The target is a bacterial toxin of the BrnT family, with this sequence: MRFIWDENKRQSNLDKHGFDFVDAFQVFEGATLTFEDDRYAYGEQRFITLGLLSGRVVVIAHTEVGDEIRVISMREGTKREQIIFFQSLSN

Its site spans strands, a neighbouring loop and the helical region near the C-terminus. The binder is a nanobody, numbered sequentially rather than by an antibody scheme, and starts as: QLQLVESGGGLVQAGGSMRLSCAASRNIGSFQVGWHRQAPGKQRELVAKILVDATNYADSVKGRFTISRDNTKNTVYLQMNSLKVEDTAVYYCAAVHVLSGDDYWGQGTQVTVSS

Modelled complex:
């Protein structure tokens, strides 16, 4: 699995949310919940992955082609997103 | 906007089986979809829910009911086996968008289990 991103977006995401895209691989190594983001017509298929980084629930927006993951954003999950993530683990 | 239409309800003998369908007007991959039921004089209760591959069931239906989905048909199913008179209720399909929290409800379908 290969992770790529726009470097300007990596810097702005780190400044805004406090998460660095270089750490995204750690999230994908653990338990995750992934679904398609259908909120907008993006012109490409986009996904949302909920997972853990250093004990925090994080939300990663990304695209996928084959084994390549392009990271678009990375932020802390809202309370509702955290509940949904942990409920998916109790399955 | 999301529209939900339930079907498959009706009259069934105790011990029998029935399959409910919830047809959605668009892709539901980003929704938590569930079945709720309301018996006369009782509060509406969650029966089963599904998000992606994660499922959850009420204790009263575990082992008897199975929720599943077919993404190619935008449809969620509730397979109900070993039905009891206590399962008699109006069954509602509901969907909650994972990101926005917006919720949508169908109009319900009656399930009646006779002894």
């Amino acid at each position: 699995m290969r992770f790529i991103w726009d470097e300007n977006k990596r810097q702005s995401n780190l400044d805004k949310h406090g998460f660095d895209f270089v750490d995204a691989f750690q999230v994908f190594e653990g338990a995750t919940l992934t679904f398609e983001d259908d909120r907008y017509a993006y012109g490409e298929q986009r996904f949302i992955t909920l997972g853990l980084l250093s004990g925090r629930v994080v939300v990663i927006a990304h695209t996928e082609v084959g084994d390549e993951i392009r990271v678009i954003s990375m932020r802390e999950g809202t309370k509702r997103e955290q509940i949904i993530f942990f409920q998916s683990l109790s399955n | 906007q999301l529209q939900l239409v339930e079907s498959g309800g009706g009259l069934v003998q105790a011990g029998g089986s029935m399959r409910l369908s919830c047809a959605a007007s668009r892709n539901i991959g980003s929704f938590q979809v569930g079945w709720h039921r309301q018996a006369p004089g009782k509060q509406r209760e969650l029966v089963a829910k599904i998000l992606v591959d994660a499922t959850n069931y009420a204790d009263s239906v575990k082992g008897r009911f199975t929720i599943s989905r077919d993404n190619t048909k935008n449809t969620v199913y509730l397979q109900m086996n070993s039905l009891k008179v206590e399962d008699t209720a109006v069954y509602y399909c509901a969907a909650v968008h994972v990101l926005s929290g917006d919720d949508y409800w169908g109009q319900g379908t009656q399930v009646t289990v006779s002894s």

Every structure and outcome here reflects a computed view of the interface, and none is a laboratory measurement.

In the starting model, the binder's CDR3 sets Val98 against target Phe35 and Ile84, and Leu99 against target Phe35, Arg39 and Ile48. Both, along with binder His97, make backbone hydrogen bonds to target Arg80. In CDR2, Leu51 and Val52 cover target Leu33, while nearby residues reach target Gln87, Ser88 and Asn91. In CDR1, Arg26 forms a salt bridge with target Asp38. All mutations are in the binder, and this sequence is the first working design.

Trial 1. When Asn27→Val and Leu99→Asp are applied, predicted binding weakens sharply. Asn27 only grazes target Asp38, whereas Leu99 rests among target Phe35, Arg39 and Ile48. The variant cannot be placed reliably on the target. Burying a carboxylate against nonpolar side chains is a plausible cause, though the two mutations are not separated. Neither is kept.

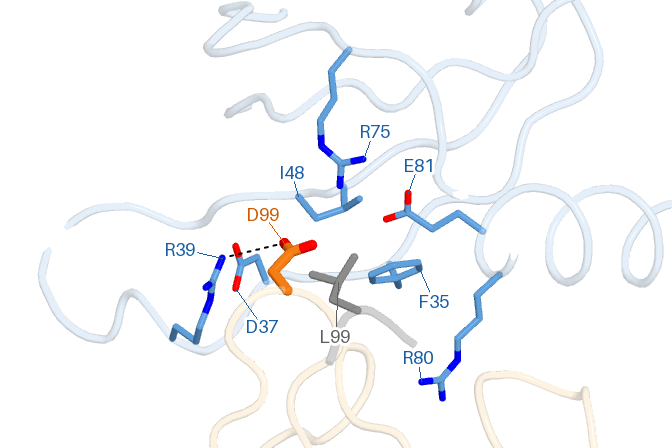
Leu99→Asp near target Phe35, Arg39, Ile48 and Arg80, with the old side chain gray, the new one orange and target residues blue. Only one of the repeated predictions is pictured each time, with dashes for its possible hydrogen bonds; the text follows the consensus of the predictions, so the two can differ.

Trial 2. On this prediction, Ser30→Phe with Leu51→Asp would make binding much weaker. Ser30 lies against target Phe35 and hydrogen-bonds to Asp38, and Leu51 covers target Leu33. No dependable pose emerges afterwards. The ring may crowd the site, the charge may suit Leu33 poorly, or both. The pair is dropped.

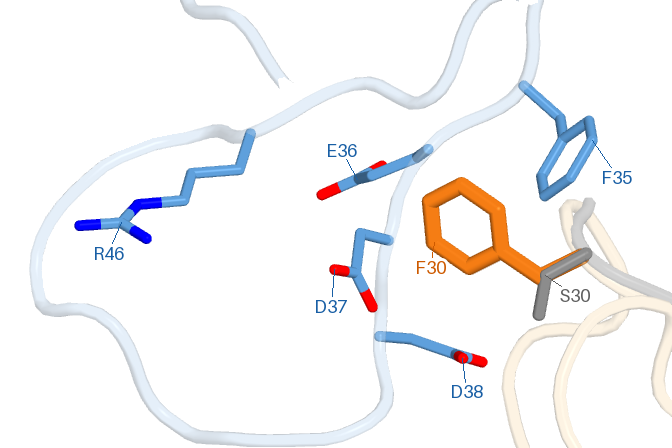
Ser30→Phe, laid onto the earlier design's pose, near target Phe35 and Asp38.

Trial 3. Ser30→Gly and His97→Ala in the binder: predicted to strengthen binding. Both positions give up hydrogen bonds to target Asp38, and position 97 also loses its packing against target Arg39 and its backbone bond to Arg80. Gly30 now only skims target Phe35 and Glu36, and Ala97 skims Arg80. These contacts do not explain the gain, and neither mutation can take sole credit. Both enter the working design.

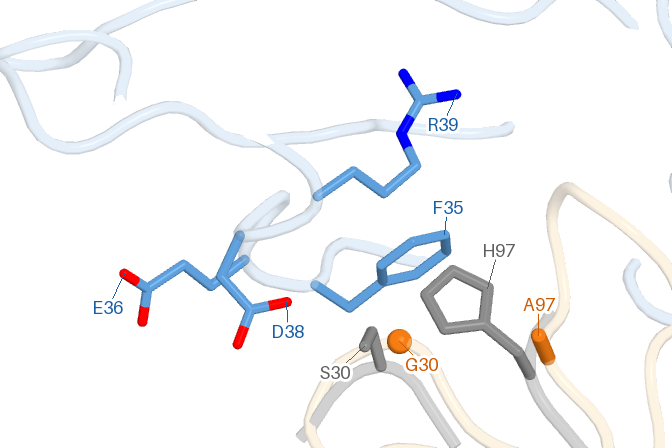
Ser30→Gly and His97→Ala beside target Phe35, Glu36, Asp38 and Arg39.

Trial 4. Between the working design and the Gly101→Tyr variant, the better predicted binder is the working design, which stays. Glycine hardly reaches target Arg80, while tyrosine leans on it. Binder Asn27 gains a hydrogen bond to target Glu36, and a backbone bond to Arg80 shifts from binder Leu99 to Ala97. The ring may unsettle CDR3 at a cost the new contacts do not repay.

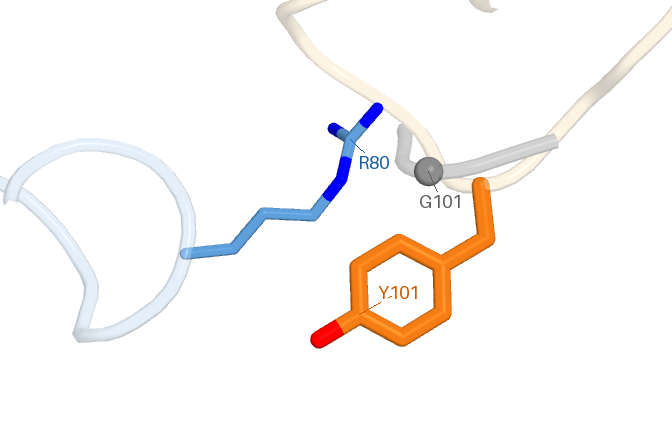
Gly101→Tyr beside target Arg80.

Trial 5. If we introduce Ser100→Thr, we expect roughly steady binding. Both small hydroxyl side chains only brush target Arg80, so the added methyl group seems to find little to do. Ser100 stays.

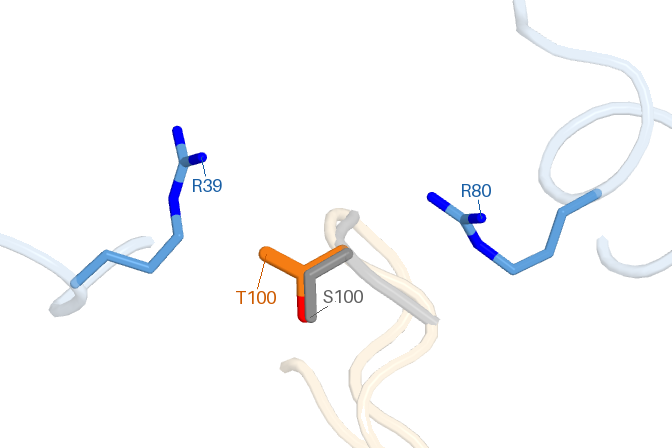
Ser100→Thr near target Arg39 and Arg80.

Trial 6. When Leu99→Asn is applied, modelled binding weakens greatly, and no reliable pose remains. Asparagine is close to leucine in size, but its polar amide is probably a poor substitute against target Phe35, Ile48 and the aliphatic stem of Arg39. A need for nonpolar bulk would also fit the aspartate in trial 1. Leu99 stays.

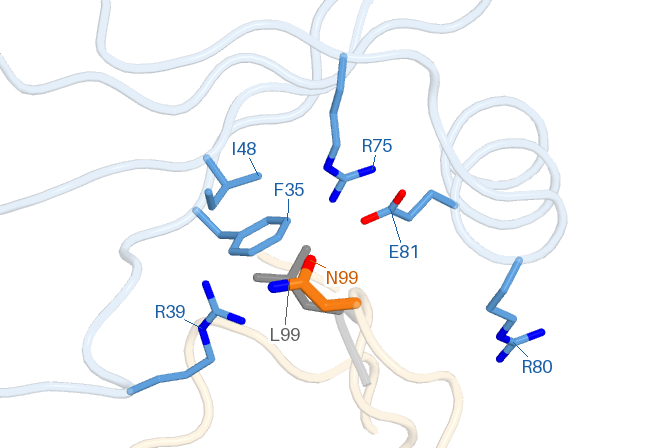
Leu99→Asn among target Phe35, Arg39, Ile48 and Arg80.

Trial 7. On this prediction, Val98→Met would make binding much weaker. Valine sits against target Phe35 and Ile84, with a backbone bond to Arg80, while the methionine variant has no trustworthy placement. Hydrophobicity alone appears insufficient: a long, flexible chain may not fit where a compact, branched one does. Val98 stays.

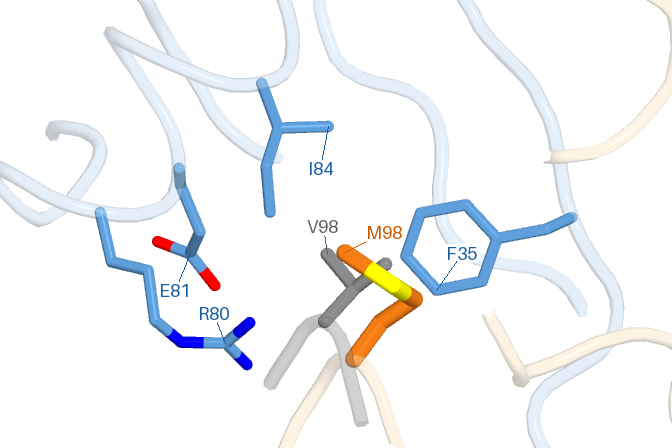
Val98→Met near target Phe35, Arg80 and Ile84.

Trial 8. Arg26→His and Val98→Ile in the binder: predicted to weaken binding. The shorter, mostly neutral histidine loses the salt bridge to target Asp38, while Ile98 retains valine's contacts. Binder Ala54 leaves target Ser88, and the hydrogen bonds of binder Asn27, Ala97 and Leu99 change as in trial 4. Either the missing charge or the extra bulk could be responsible, and neither mutation is kept.

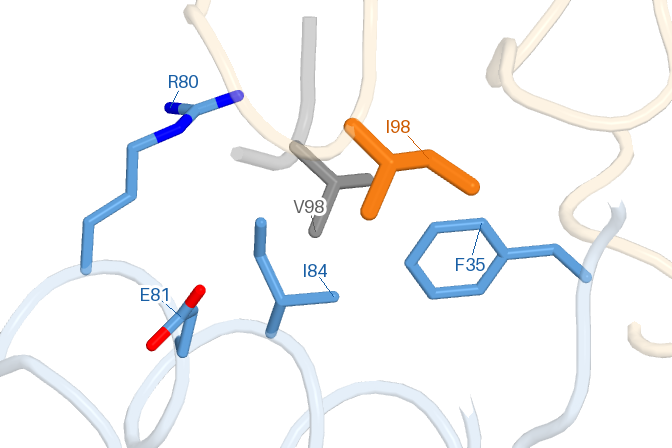
Val98→Ile beside target Phe35, Arg80 and Ile84.

Trial 9. Between the working design and the variant with Asn27→Glu and Ser100→Tyr, the better predicted binder is by far the working design. Asn27 lightly touches target Glu36 and Asp38, and glutamate brings a like charge close to both. Tyr100 reaches further than serine, lying against target Arg39 and hydrogen-bonding to Tyr40, but binder Leu99 loses its backbone bond to target Arg80. Repulsion and a disturbed CDR3 may each contribute. Both mutations are dropped.

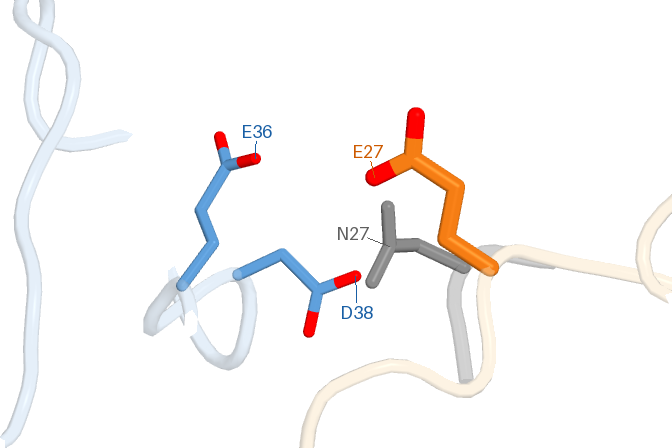
Asn27→Glu near target Glu36 and Asp38.

Trial 10. If we introduce Thr55→Gln and Ser100→Arg, we expect looser binding. Thr55 has a backbone hydrogen bond to target Asn91, whereas Gln55 holds no lasting contact. Arg100 merely grazes target Arg39 and Arg80, both also positive. The lost bond or the added charge could account for the result, and the working design is unchanged.

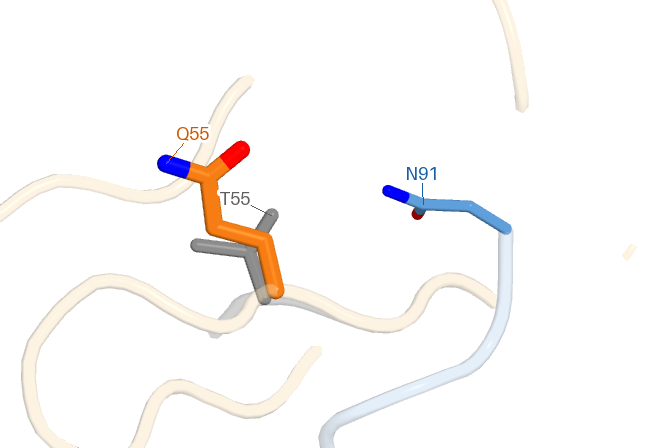
Thr55→Gln beside target Asn91.

Trial 11. When Leu51→Ile is applied, predicted binding strengthens greatly. Leucine contacts target Leu33, and isoleucine keeps that contact while also reaching target Ile84. Moving the branch nearer the backbone apparently lets the same nonpolar volume bridge strand and helix, next to the surface that binder Val98 covers. Ile51 joins the working design.

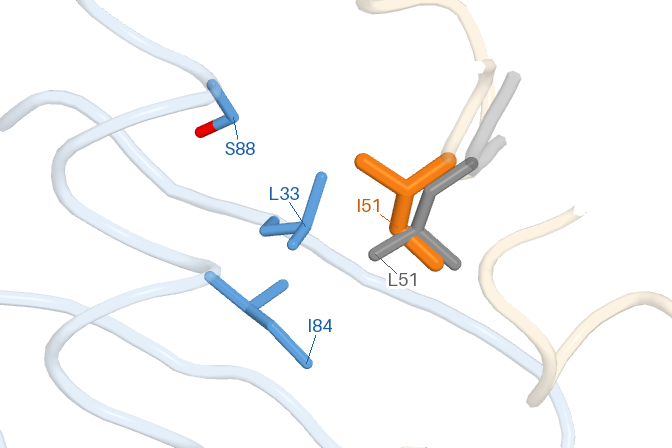
Leu51→Ile near target Leu33, Ile84 and Ser88.

Trial 12. On this prediction, Gly101→Trp would make binding much weaker. Where glycine scarcely meets the target, the indole presses against its Arg80 and Ile84. Meanwhile binder Ile51 loses Ile84, and binder Val98 and Leu99 lose their backbone bonds to Arg80. As with tyrosine, a large ring seems to displace more valuable interactions. Gly101 stays.

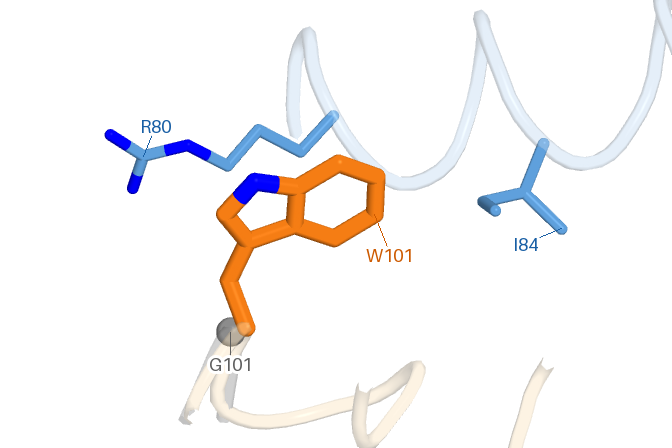
Gly101→Trp beside target Arg80 and Ile84.

Trial 13. Val96→Leu in the binder: predicted to strengthen binding. Valine only just reaches target Arg80, while the longer leucine settles against it. Arginine offers a nonpolar stem as well as a charge, and leucine probably exploits this without displacing other contacts. Leu96 is carried forward.

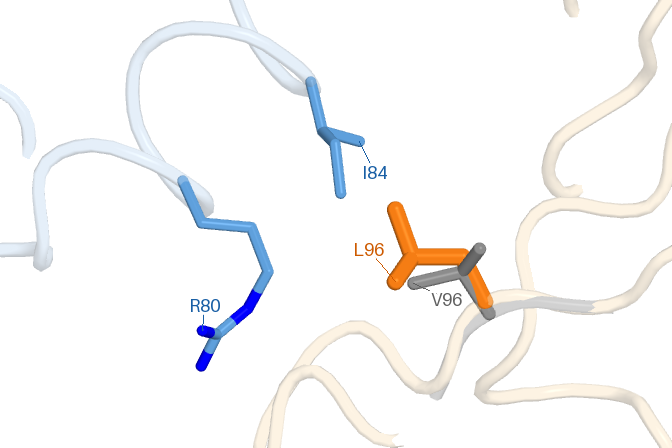
Val96→Leu near target Arg80 and Ile84.

Trial 14. Between the working design and the variant with Phe31→Ser and Ala97→His, neither is clearly the better predicted binder. Position 31 has no persistent target contact in either form. Histidine trades alanine's faint touch on target Arg80 for packing against Arg39. Unless the mutations offset each other, neither matters much here. Phe31 and Ala97 stay.

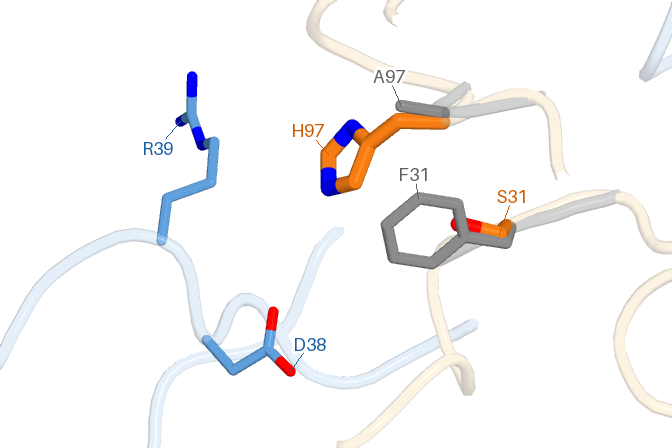
Ala97→His and Phe31→Ser, with target Asp38 and Arg39.

Trial 15. If we introduce Val98→Ile alone, we expect looser binding. Isoleucine preserves the contacts with target Phe35, Ile84 and Arg80, but binder Leu96 no longer rests against Arg80. Together with the methionine result, this suggests a space so closely fitted to valine that one more carbon shifts the loop. Val98 stays.

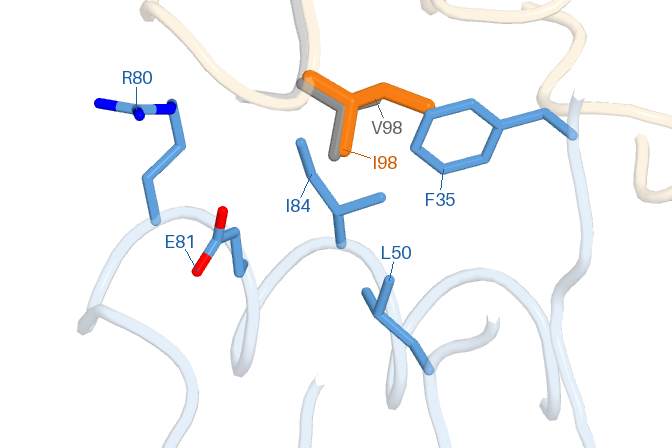
Val98→Ile among target Phe35, Leu50, Arg80 and Ile84.

Trial 16. When Ser100→Thr is applied with Ile51 and Leu96 now present, predicted binding is again about the same. Serine brushes target Arg80, and threonine adds only a glancing contact with Arg39, consistent with a position at the rim of the interface. Ser100 stays.

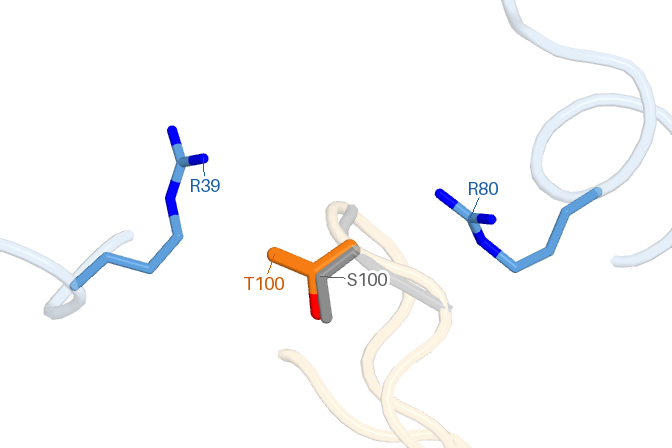
Ser100→Thr beside target Arg39 and Arg80.

Trial 17. On this prediction, Ile51→Leu with Asn56→Asp would make binding much weaker. Leu51 keeps target Leu33 but loses Ile84, and binder Leu96 loses its packing against target Arg80. Asn56 skims target Gln87, Ser90 and Asn91, while aspartate skims only Asn91. Trial 11 points to the reversal at position 51 as a likely cause, though the new charge may contribute. Neither is kept.

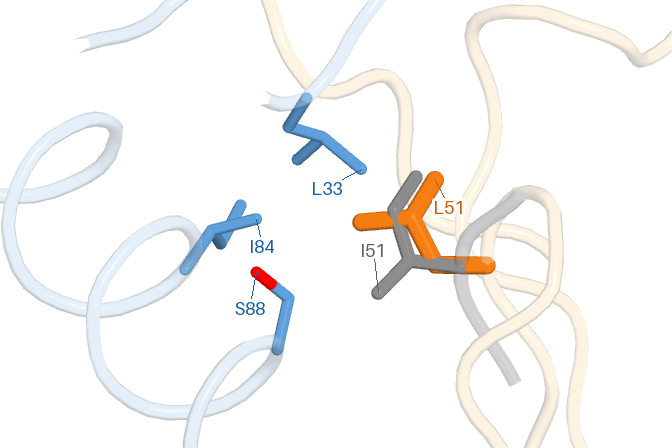
Ile51→Leu near target Leu33, Ile84 and Ser88.

The best design overall comes from trial 13 and carries Ser30→Gly, Leu51→Ile, Val96→Leu and His97→Ala. Its interface is modelled with confidence, and it is predicted to bind far better than the start. Its sequence is: QLQLVESGGGLVQAGGSMRLSCAASRNIGGFQVGWHRQAPGKQRELVAKIIVDATNYADSVKGRFTISRDNTKNTVYLQMNSLKVEDTAVYYCAALAVLSGDDYWGQGTQVTVSS

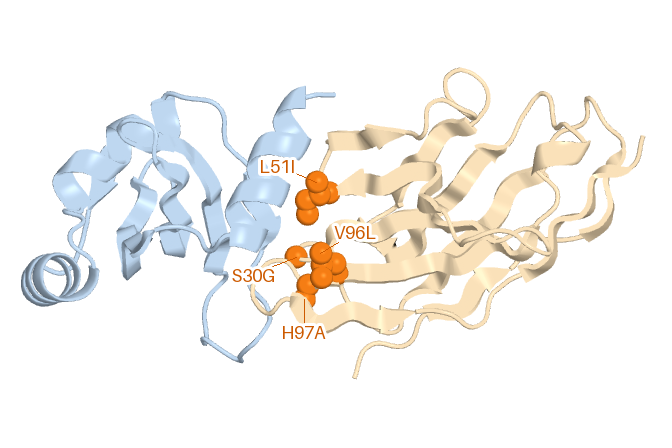
The final complex, with the target pale blue, the binder pale orange and the side chains that differ from the start as orange spheres.

For this target, the predictions favor closely fitted aliphatic side chains: binder Ile51 across target Leu33 and Ile84, Val98 against target Phe35 and Ile84, Leu99 against target Phe35, Arg39 and Ile48, and Leu96 along target Arg80. The backbone bonds from binder Val98 and Leu99 to Arg80 appear worth preserving. Around this core, the favored design pairs binder Arg26 with target Asp38, Lys49 with Gln87 and Thr55 with Asn91, and rests binder Val52 on Leu33 and Ala54 on Ser88. Small residues at binder positions 30 and 97 are favored as a pair, and position 100 accepts serine or threonine.

The predictions disfavor a polar residue at binder position 99, side chains larger than valine at 98, and bulky rings at 101. With less certainty, because those mutations come in pairs, they also argue against negative charge facing target Glu36, Asp38 or Leu33. Added contact looks most useful when it leaves the existing packing and backbone bonds in place.